A binder for this site on a DUF4440 domain-containing protein faced a chemically mixed surface. Short helical stretches and neighbouring loops placed acidic, basic and amide side chains among a few small or medium-sized nonpolar ones. On such a surface, covering the nonpolar groups can also strip water from the polar ones, which then need new partners.

The target sequence was: MKSLVLGLLCASLACTSFANNDQQQLEEKVSALRSAMIEGDRKALLALSAPQLSYGHSSGTMEDQAAFVEKIASGKSDFVTMDLREQTITISGDTALVRHNLKADIKDGGVPNTIELGILLVWQKQAGDWKLLARQAFKFPPKN

The starting binder, a nanobody, was: EVQLVESGGGLVQAGGSLRLSCVASGIIDSDGYYAWYRQPPGNERDWVATIYGGYTSYADSVKGRFTVSRDNAKNTLYLQMNSLEPEDTATYYCWDLSRDIWGQGTLVTVSS

This is the structural model for those sequences.
Amino acid sequence: MKSLVLGLLCASLACTSFANNDQQQLEEKVSALRSAMIEGDRKALLALSAPQLSYGHSSGTMEDQAAFVEKIASGKSDFVTMDLREQTITISGDTALVRHNLKADIKDGGVPNTIELGILLVWQKQAGDWKLLARQAFKFPPKN
Amino acid sequence: EVQLVESGGGLVQAGGSLRLSCVASGIIDSDGYYAWYRQPPGNERDWVATIYGGYTSYADSVKGRFTVSRDNAKNTLYLQMNSLEPEDTATYYCWDLSRDIWGQGTLVTVSS
């Protein structure tokens, strides 16, 4: 009786510890992605994303890894601030789904604007490292 | 010292084609990040295309018309430009990210 209870607790703690490690890594990756996008850090953006990246804008425009990286690093897509709220992370094997609401001040082409978008991030563990495989932004339905 | 030298620019009529070459004086890394940029007269330098390992990527304005490629045996990067438009008139540069070096550029002029 005591051995079975201890075995169940050890298995539960081990599973929780493993899931929390990936959870924490993904939280750090999302934070690093946010910082790299604000700073326009080309090398960080390349390191955080998969070569197969699919980056979807709320306009319906699609970009691959290099198109995304070069637009951010050149300042043509300029995030001045980025506030990420209501973040959730769901992990399934080597795939993770991250959702959050984004509020950002931007200067695309030097023109200031404020945007609010829903974001889906898909992360994939590649060679032991979580890489951004997809990002899709969408507009919320109009309020009245 | 590694140098990049672009060639193949010139005057071409709208609808025409050109192939640009970028010859490196050193080894081109098969997994490296290399890009083509262009600078239209009186404007900023704009990204055109990237080759990064086995992957290629293009600016929206050239997608479907331009193709970037690499010949590692010749240490040469190529930009095949088809269906050229007057808006493609620019000086074209190749760029090596890891060494942060640019070529001197080759002028492409597309006449209407």

Residues were numbered sequentially along each chain, not by an antibody scheme, and the binder's three variable loops are called CDR1, CDR2 and CDR3. All structures and mutational effects came from computational prediction, and none was measured. Each mutant was built on, and compared with, the best design so far, called the working design. At first this was the starting nanobody, which had no reliable placement on the target.

## Mutant 1: position 28

On the matter of isoleucine 28 to methionine, predicted binding suffered. This CDR1 mutation traded a branched nonpolar side chain for a longer, more flexible one. Neither version settled convincingly on the target, so no contacts could explain the decline, and the starting sequence was kept.

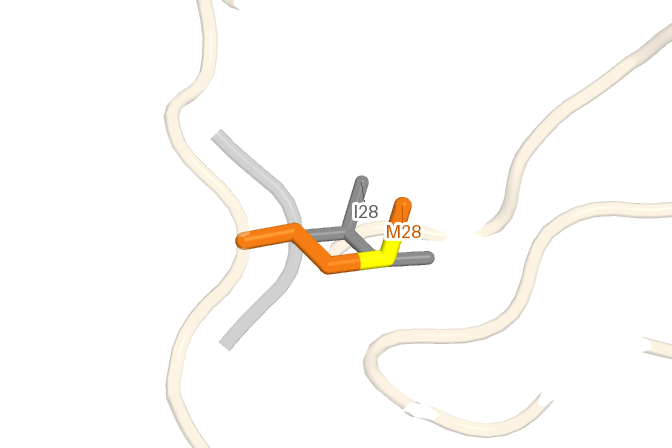
Isoleucine 28 to methionine, with no target residue near enough to draw; in the close-ups, old side chains are gray, new ones orange and target residues blue. Throughout, dashed lines are the polar contacts of just the one model drawn; a bond that most other predictions lack is treated as absent in the text.

## Mutant 2: positions 57 and 95

With serine 57 to isoleucine and tryptophan 95 to glutamate, the target was predicted to find the binder a looser partner. CDR2 lost a hydroxyl, while CDR3 exchanged a large ring for a negative charge. The placement remained uncertain, leaving no basis for blaming either mutation, and both were dropped.

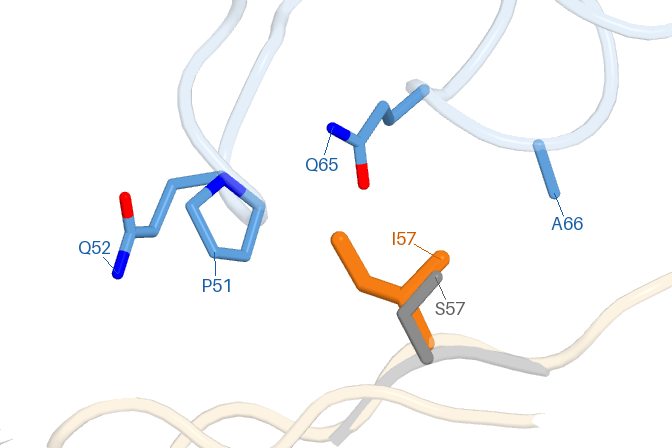
Serine 57 to isoleucine near target Pro51, Gln52, Gln65 and Ala66, with the old binder superimposed on the new pose.

## Mutant 3: positions 33 and 55

According to the prediction, the mutant combining tyrosine 33 to leucine with tyrosine 55 to tryptophan bound worse than the working design. One side chain shrank in CDR1 and another grew in CDR2. No dependable interface appeared to show which mattered, and the pair was discarded.

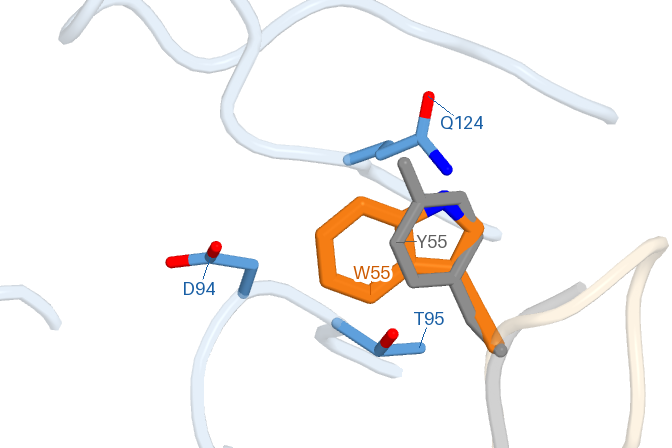
Tyrosine 55 to tryptophan near target Asp94, Thr95 and Gln124, with the old binder superimposed on the new pose.

## Mutant 4: positions 52 and 97

When tyrosine 52 to lysine and leucine 97 to phenylalanine were introduced, the computed verdict for binding was impairment. A flexible positive side chain replaced a ring in CDR2, and CDR3 acquired a ring. With no trustworthy contacts before or after, the cause stayed unknown, and neither was retained.

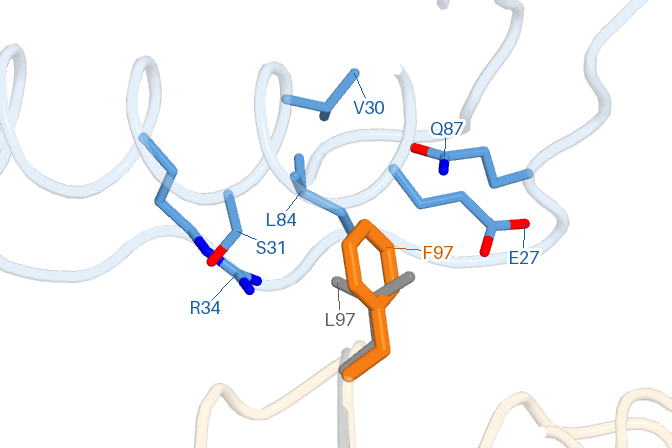
Leucine 97 to phenylalanine near target Glu27, Val30, Arg34 and Leu84, with the old binder superimposed on the new pose.

## Mutant 5: positions 33 and 58

The mutant carrying tyrosine 33 to phenylalanine and tyrosine 58 to arginine was predicted to lose affinity. The first mutation removed only a hydroxyl from CDR1, while the second added charge to CDR2. The binder still had no credible position on the target, and the working design stood.

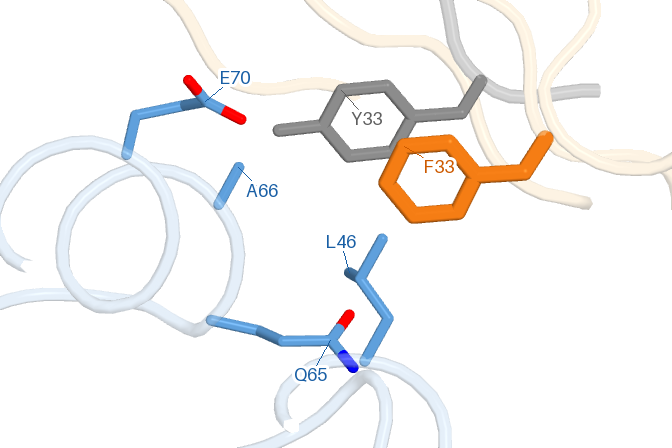
Tyrosine 33 to phenylalanine near target Leu46, Gln65, Ala66 and Glu70.

## Mutant 6: positions 33 and 97

After tyrosine 33 to glutamine and leucine 97 to phenylalanine, the binder showed a loss in modelled affinity. Glutamine offered CDR1 hydrogen bonding without a flat ring, and phenylalanine enlarged CDR3. The complex was again too uncertain to interpret, and the mutant was set aside.

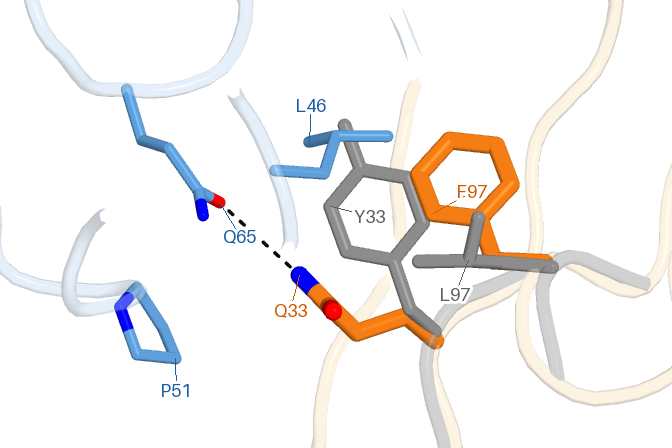
Tyrosine 33 to glutamine and leucine 97 to phenylalanine, with target Leu46, Pro51 and Gln65 drawn and the old binder superimposed on the new pose.

## Mutant 7: position 55

For tyrosine 55 to isoleucine, predicted binding improved. The binder now took up an interpretable position, with Ile55 of CDR2 resting against the target's Pro51. Proline presents a small hydrocarbon ring, and a compact nonpolar side chain plausibly fitted it better than a long tyrosine had. This mutant became the working design.

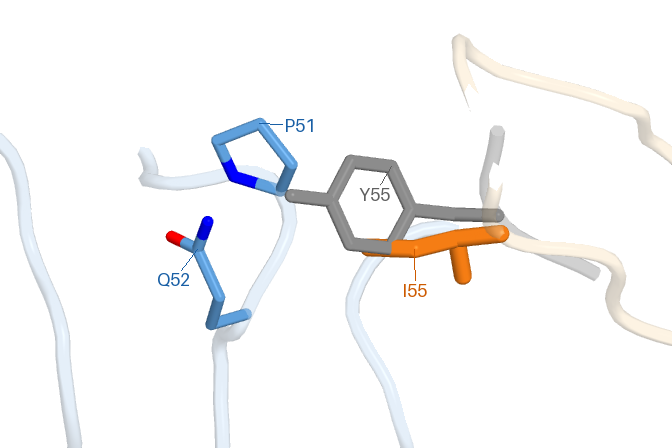
Tyrosine 55 to isoleucine beside target Pro51 and Gln52.

## Mutant 8: positions 52 and 100

Once tyrosine 52 to isoleucine and aspartate 100 to glutamate were engineered in, the target was expected to find the binder a far looser partner. Binder Tyr52 had lain against target Pro51 and Gln65, while Asp100 in CDR3 had formed a salt bridge, a pairing of opposite charges, with target Lys43. The mutant had no reliable placement and was rejected. Losing the broad ring or lengthening the acid could each have been responsible.

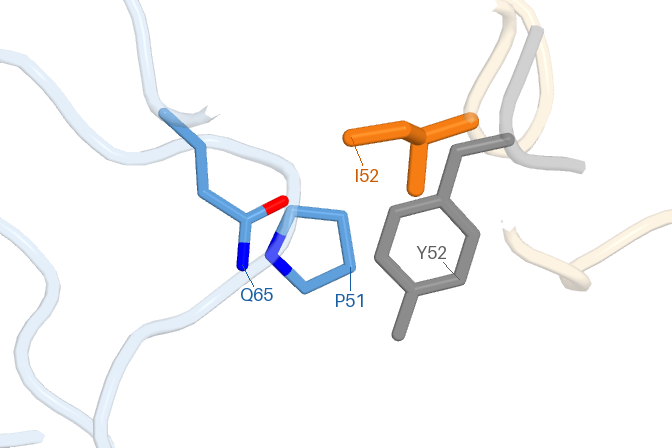
Tyrosine 52 to isoleucine beside target Pro51 and Gln65.

## Mutant 9: position 32

By the prediction, the glycine 32 to valine mutant bound far better than the working design. Neither residue at this CDR1 position made lasting contact with the target. Its neighbour in the binder, Tyr33, however, gained both packing and a hydrogen bond with target Gln65. Glycine permits many backbone shapes and valine far fewer, so the mutation may have held the loop where Tyr33 could engage. Val32 joined Ile55 in the working design.

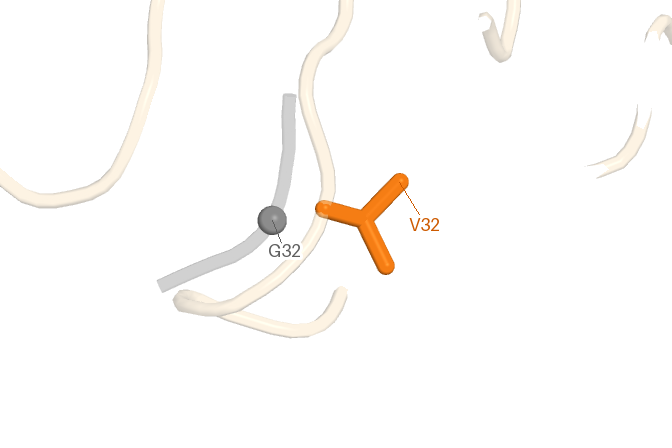
Glycine 32 to valine, with no target residue close enough to draw.

## Mutant 10: position 97

When leucine 97 to valine was introduced, the predicted verdict was severe impairment. Leu97 in CDR3 had nestled against the target's helical Leu46, and with valine the binder no longer docked convincingly. Valine is also nonpolar, but it is shorter and branches closer to the backbone, so it probably lacked the necessary reach. Leucine stayed.

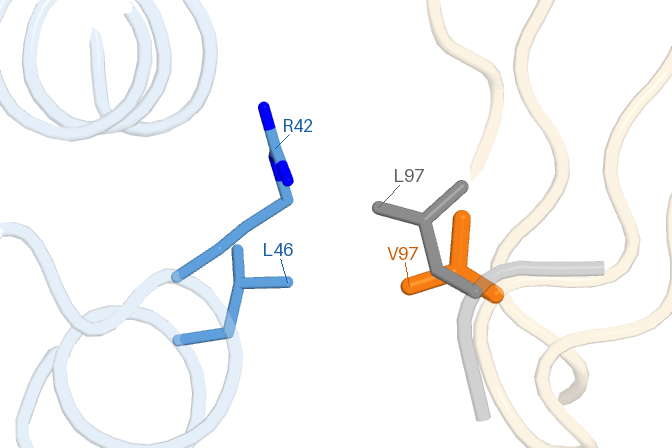
Leucine 97 to valine near target Arg42 and Leu46, with the mutant superimposed on the earlier design's pose.

## Mutant 11: position 55

The isoleucine 55 to tyrosine mutant was predicted to lose a great deal of affinity. Ile55 had touched target Pro51, whereas the restored tyrosine kept that contact and also packed against and hydrogen-bonded to target Gln52. These contacts did not explain the loss, although a hydrogen bond on an exposed loop may gain little over one to water. Ile55 was retained.

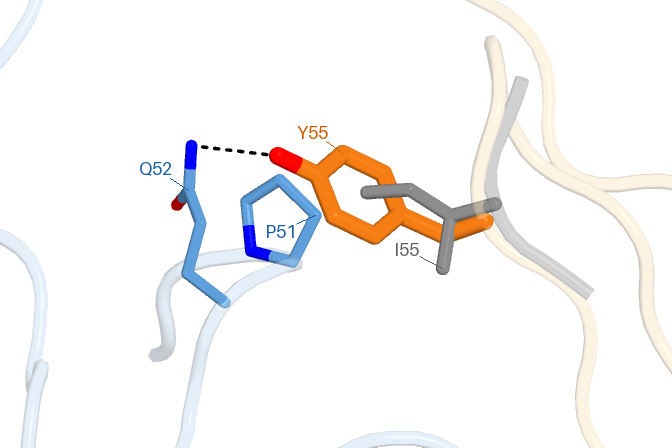
Isoleucine 55 to tyrosine beside target Pro51 and Gln52.

## Mutant 12: positions 56 and 98

After threonine 56 to asparagine and serine 98 to threonine, the binder showed a gain in computed affinity. Position 56 in CDR2 only grazed target Asp64, before and after. In CDR3, Ser98 had made a backbone hydrogen bond with target Lys43, whereas Thr98 merely brushed that residue. Nothing in these contacts accounted for the gain, and neither mutation could be credited alone. Both entered the working design.

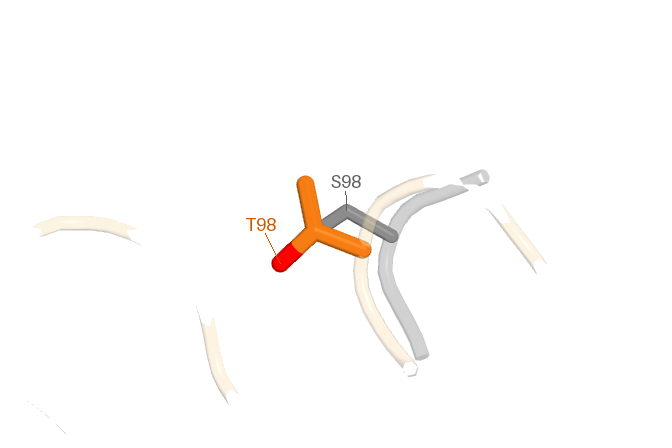
Serine 98 to threonine, with no target residue within drawing range.

## Mutant 13: positions 33 and 100

As for tyrosine 33 to isoleucine with aspartate 100 to glutamate, predicted binding suffered badly. Binder Tyr33 had packed against target Leu46 and Gln65 and hydrogen-bonded to the latter, while Asp100 by now made only glancing contact with target Lys43. The mutant lost its defined position and was dropped. The tyrosine had more to lose, making it the likelier cause, though the pair could not prove this.

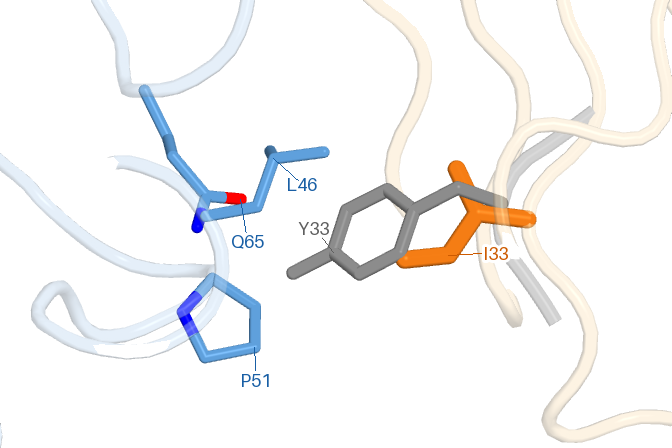
Tyrosine 33 to isoleucine near target Leu46, Pro51 and Gln65, with the mutant superimposed on the earlier design's pose.

## Mutant 14: positions 33 and 57

With tyrosine 33 to tryptophan and serine 57 to asparagine, the modelled binder became a much looser partner. Besides the contacts of Tyr33 with target Leu46 and Gln65, the working design had a hydrogen bond from Ser57 to target Asp64. Both replacements could donate hydrogen bonds, but they were larger and may have misplaced their donors. No dependable complex remained to separate their effects, and neither was kept.

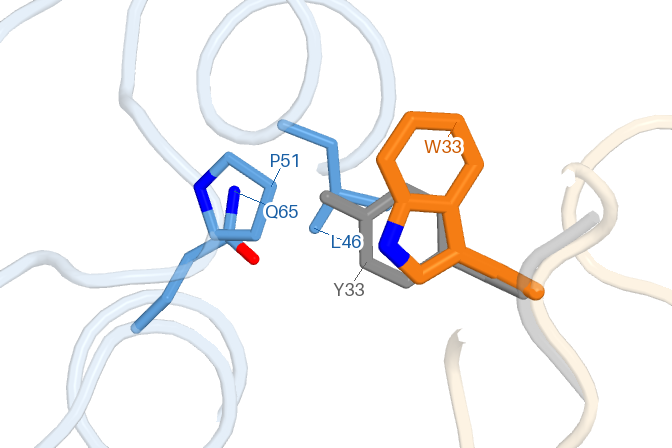
Tyrosine 33 to tryptophan near target Leu46, Pro51 and Gln65, with the mutant superimposed on the earlier design's pose.

## Mutant 15: positions 50 and 52

According to the prediction, the mutant with threonine 50 to lysine and tyrosine 52 to glycine bound far worse. In CDR2, Thr50 had sat against target Ala66 and Tyr52 against target Pro51. The mutant could not be placed with confidence and was discarded. Lysine may have forced bulk and charge into a close nonpolar contact, while glycine left no side chain to cover the proline; either could have sufficed.

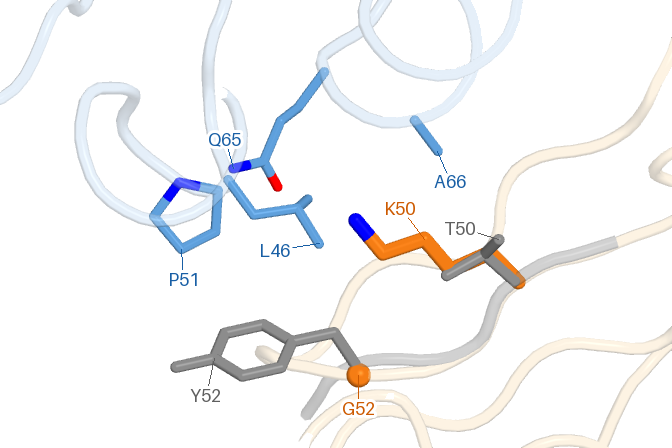
Threonine 50 to lysine and tyrosine 52 to glycine near target Leu46, Pro51, Gln65 and Ala66, with the mutant superimposed on the earlier design's pose.

## Mutant 16: position 55

When isoleucine 55 to tyrosine was introduced alongside the established Asn56 and Thr98, the computed verdict was impairment, though milder than in mutant 11. Tyrosine again preserved the contact with target Pro51 and added packing and a hydrogen bond with Gln52. The repetition suggested a consistent preference for isoleucine that the extra contacts could not override, and Ile55 remained.

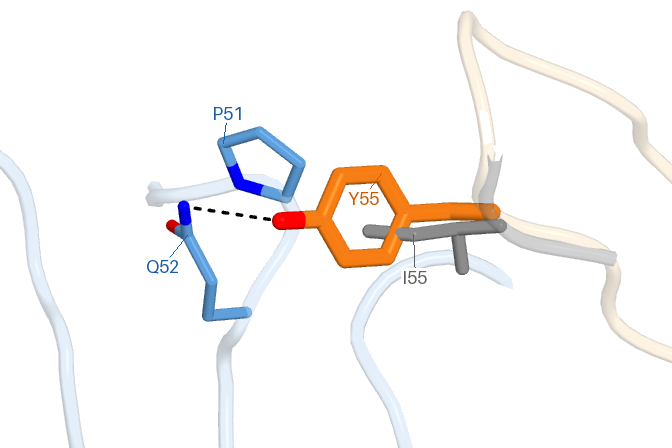
Isoleucine 55 to tyrosine, with target Pro51 and Gln52 drawn.

## Mutant 17: position 33

The tyrosine 33 to leucine mutant was expected to lose much of its affinity. Tyr33 had spanned target Leu46 and Gln65, and with leucine the binder had no reliable placement. This lone mutation showed that nonpolar character was not enough here. Tyrosine's combination of a flat ring and a well-placed hydroxyl probably mattered, which also fitted the earlier paired substitutions at this position. Tyr33 was kept.

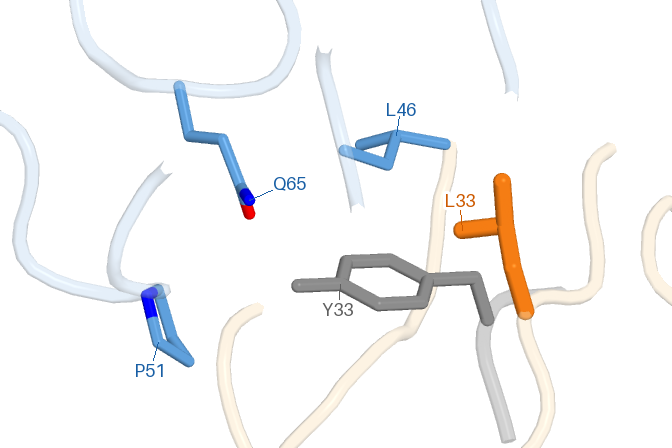
Tyrosine 33 to leucine near target Leu46, Pro51 and Gln65, with the mutant superimposed on the earlier design's pose.

## What the target asked of a binder

The best design was mutant 12, carrying glycine 32 to valine, tyrosine 55 to isoleucine, threonine 56 to asparagine and serine 98 to threonine. Its predicted binding was far better than the starting nanobody's, although its interface was modelled with only moderate confidence.

Its sequence was: EVQLVESGGGLVQAGGSLRLSCVASGIIDSDVYYAWYRQPPGNERDWVATIYGGINSYADSVKGRFTVSRDNAKNTLYLQMNSLEPEDTATYYCWDLTRDIWGQGTLVTVSS

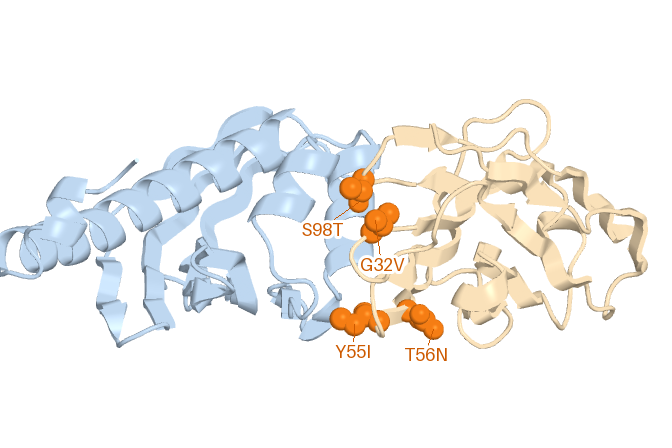
The final complex, with the target pale blue, the binder pale orange and side chains that differ from the start shown as orange spheres.

In this model, the binder's CDR1 placed Tyr33 across target Leu46 and Gln65. From CDR2, Tyr52 and Ile55 covered target Pro51, Thr50 met Ala66, and Ser57 hydrogen-bonded to Asp64. From CDR3, Trp95 and Leu97 lay against target Arg42, with Leu97 having contacted Leu46 in an earlier design. The framework contributed too, though it was never mutated: binder Tyr37 packed against and hydrogen-bonded to target Glu70, and Trp47 covered Ala66, Ala67 and Glu70.

The predictions most clearly favored tyrosine at binder position 33 for both packing and hydrogen bonding, valine over glycine at 32, compact nonpolar isoleucine at 55, and the reach of leucine at 97. With weaker support, from paired mutations only, they favored keeping small hydroxyl-bearing residues at 50 and 57, aromatic rings at 52 and 95, and aspartate at 100, and adopting Asn56 and Thr98 together. They argued against stripping the ring from position 33, shortening 97, or restoring tyrosine at 55 for the sake of an extra hydrogen bond.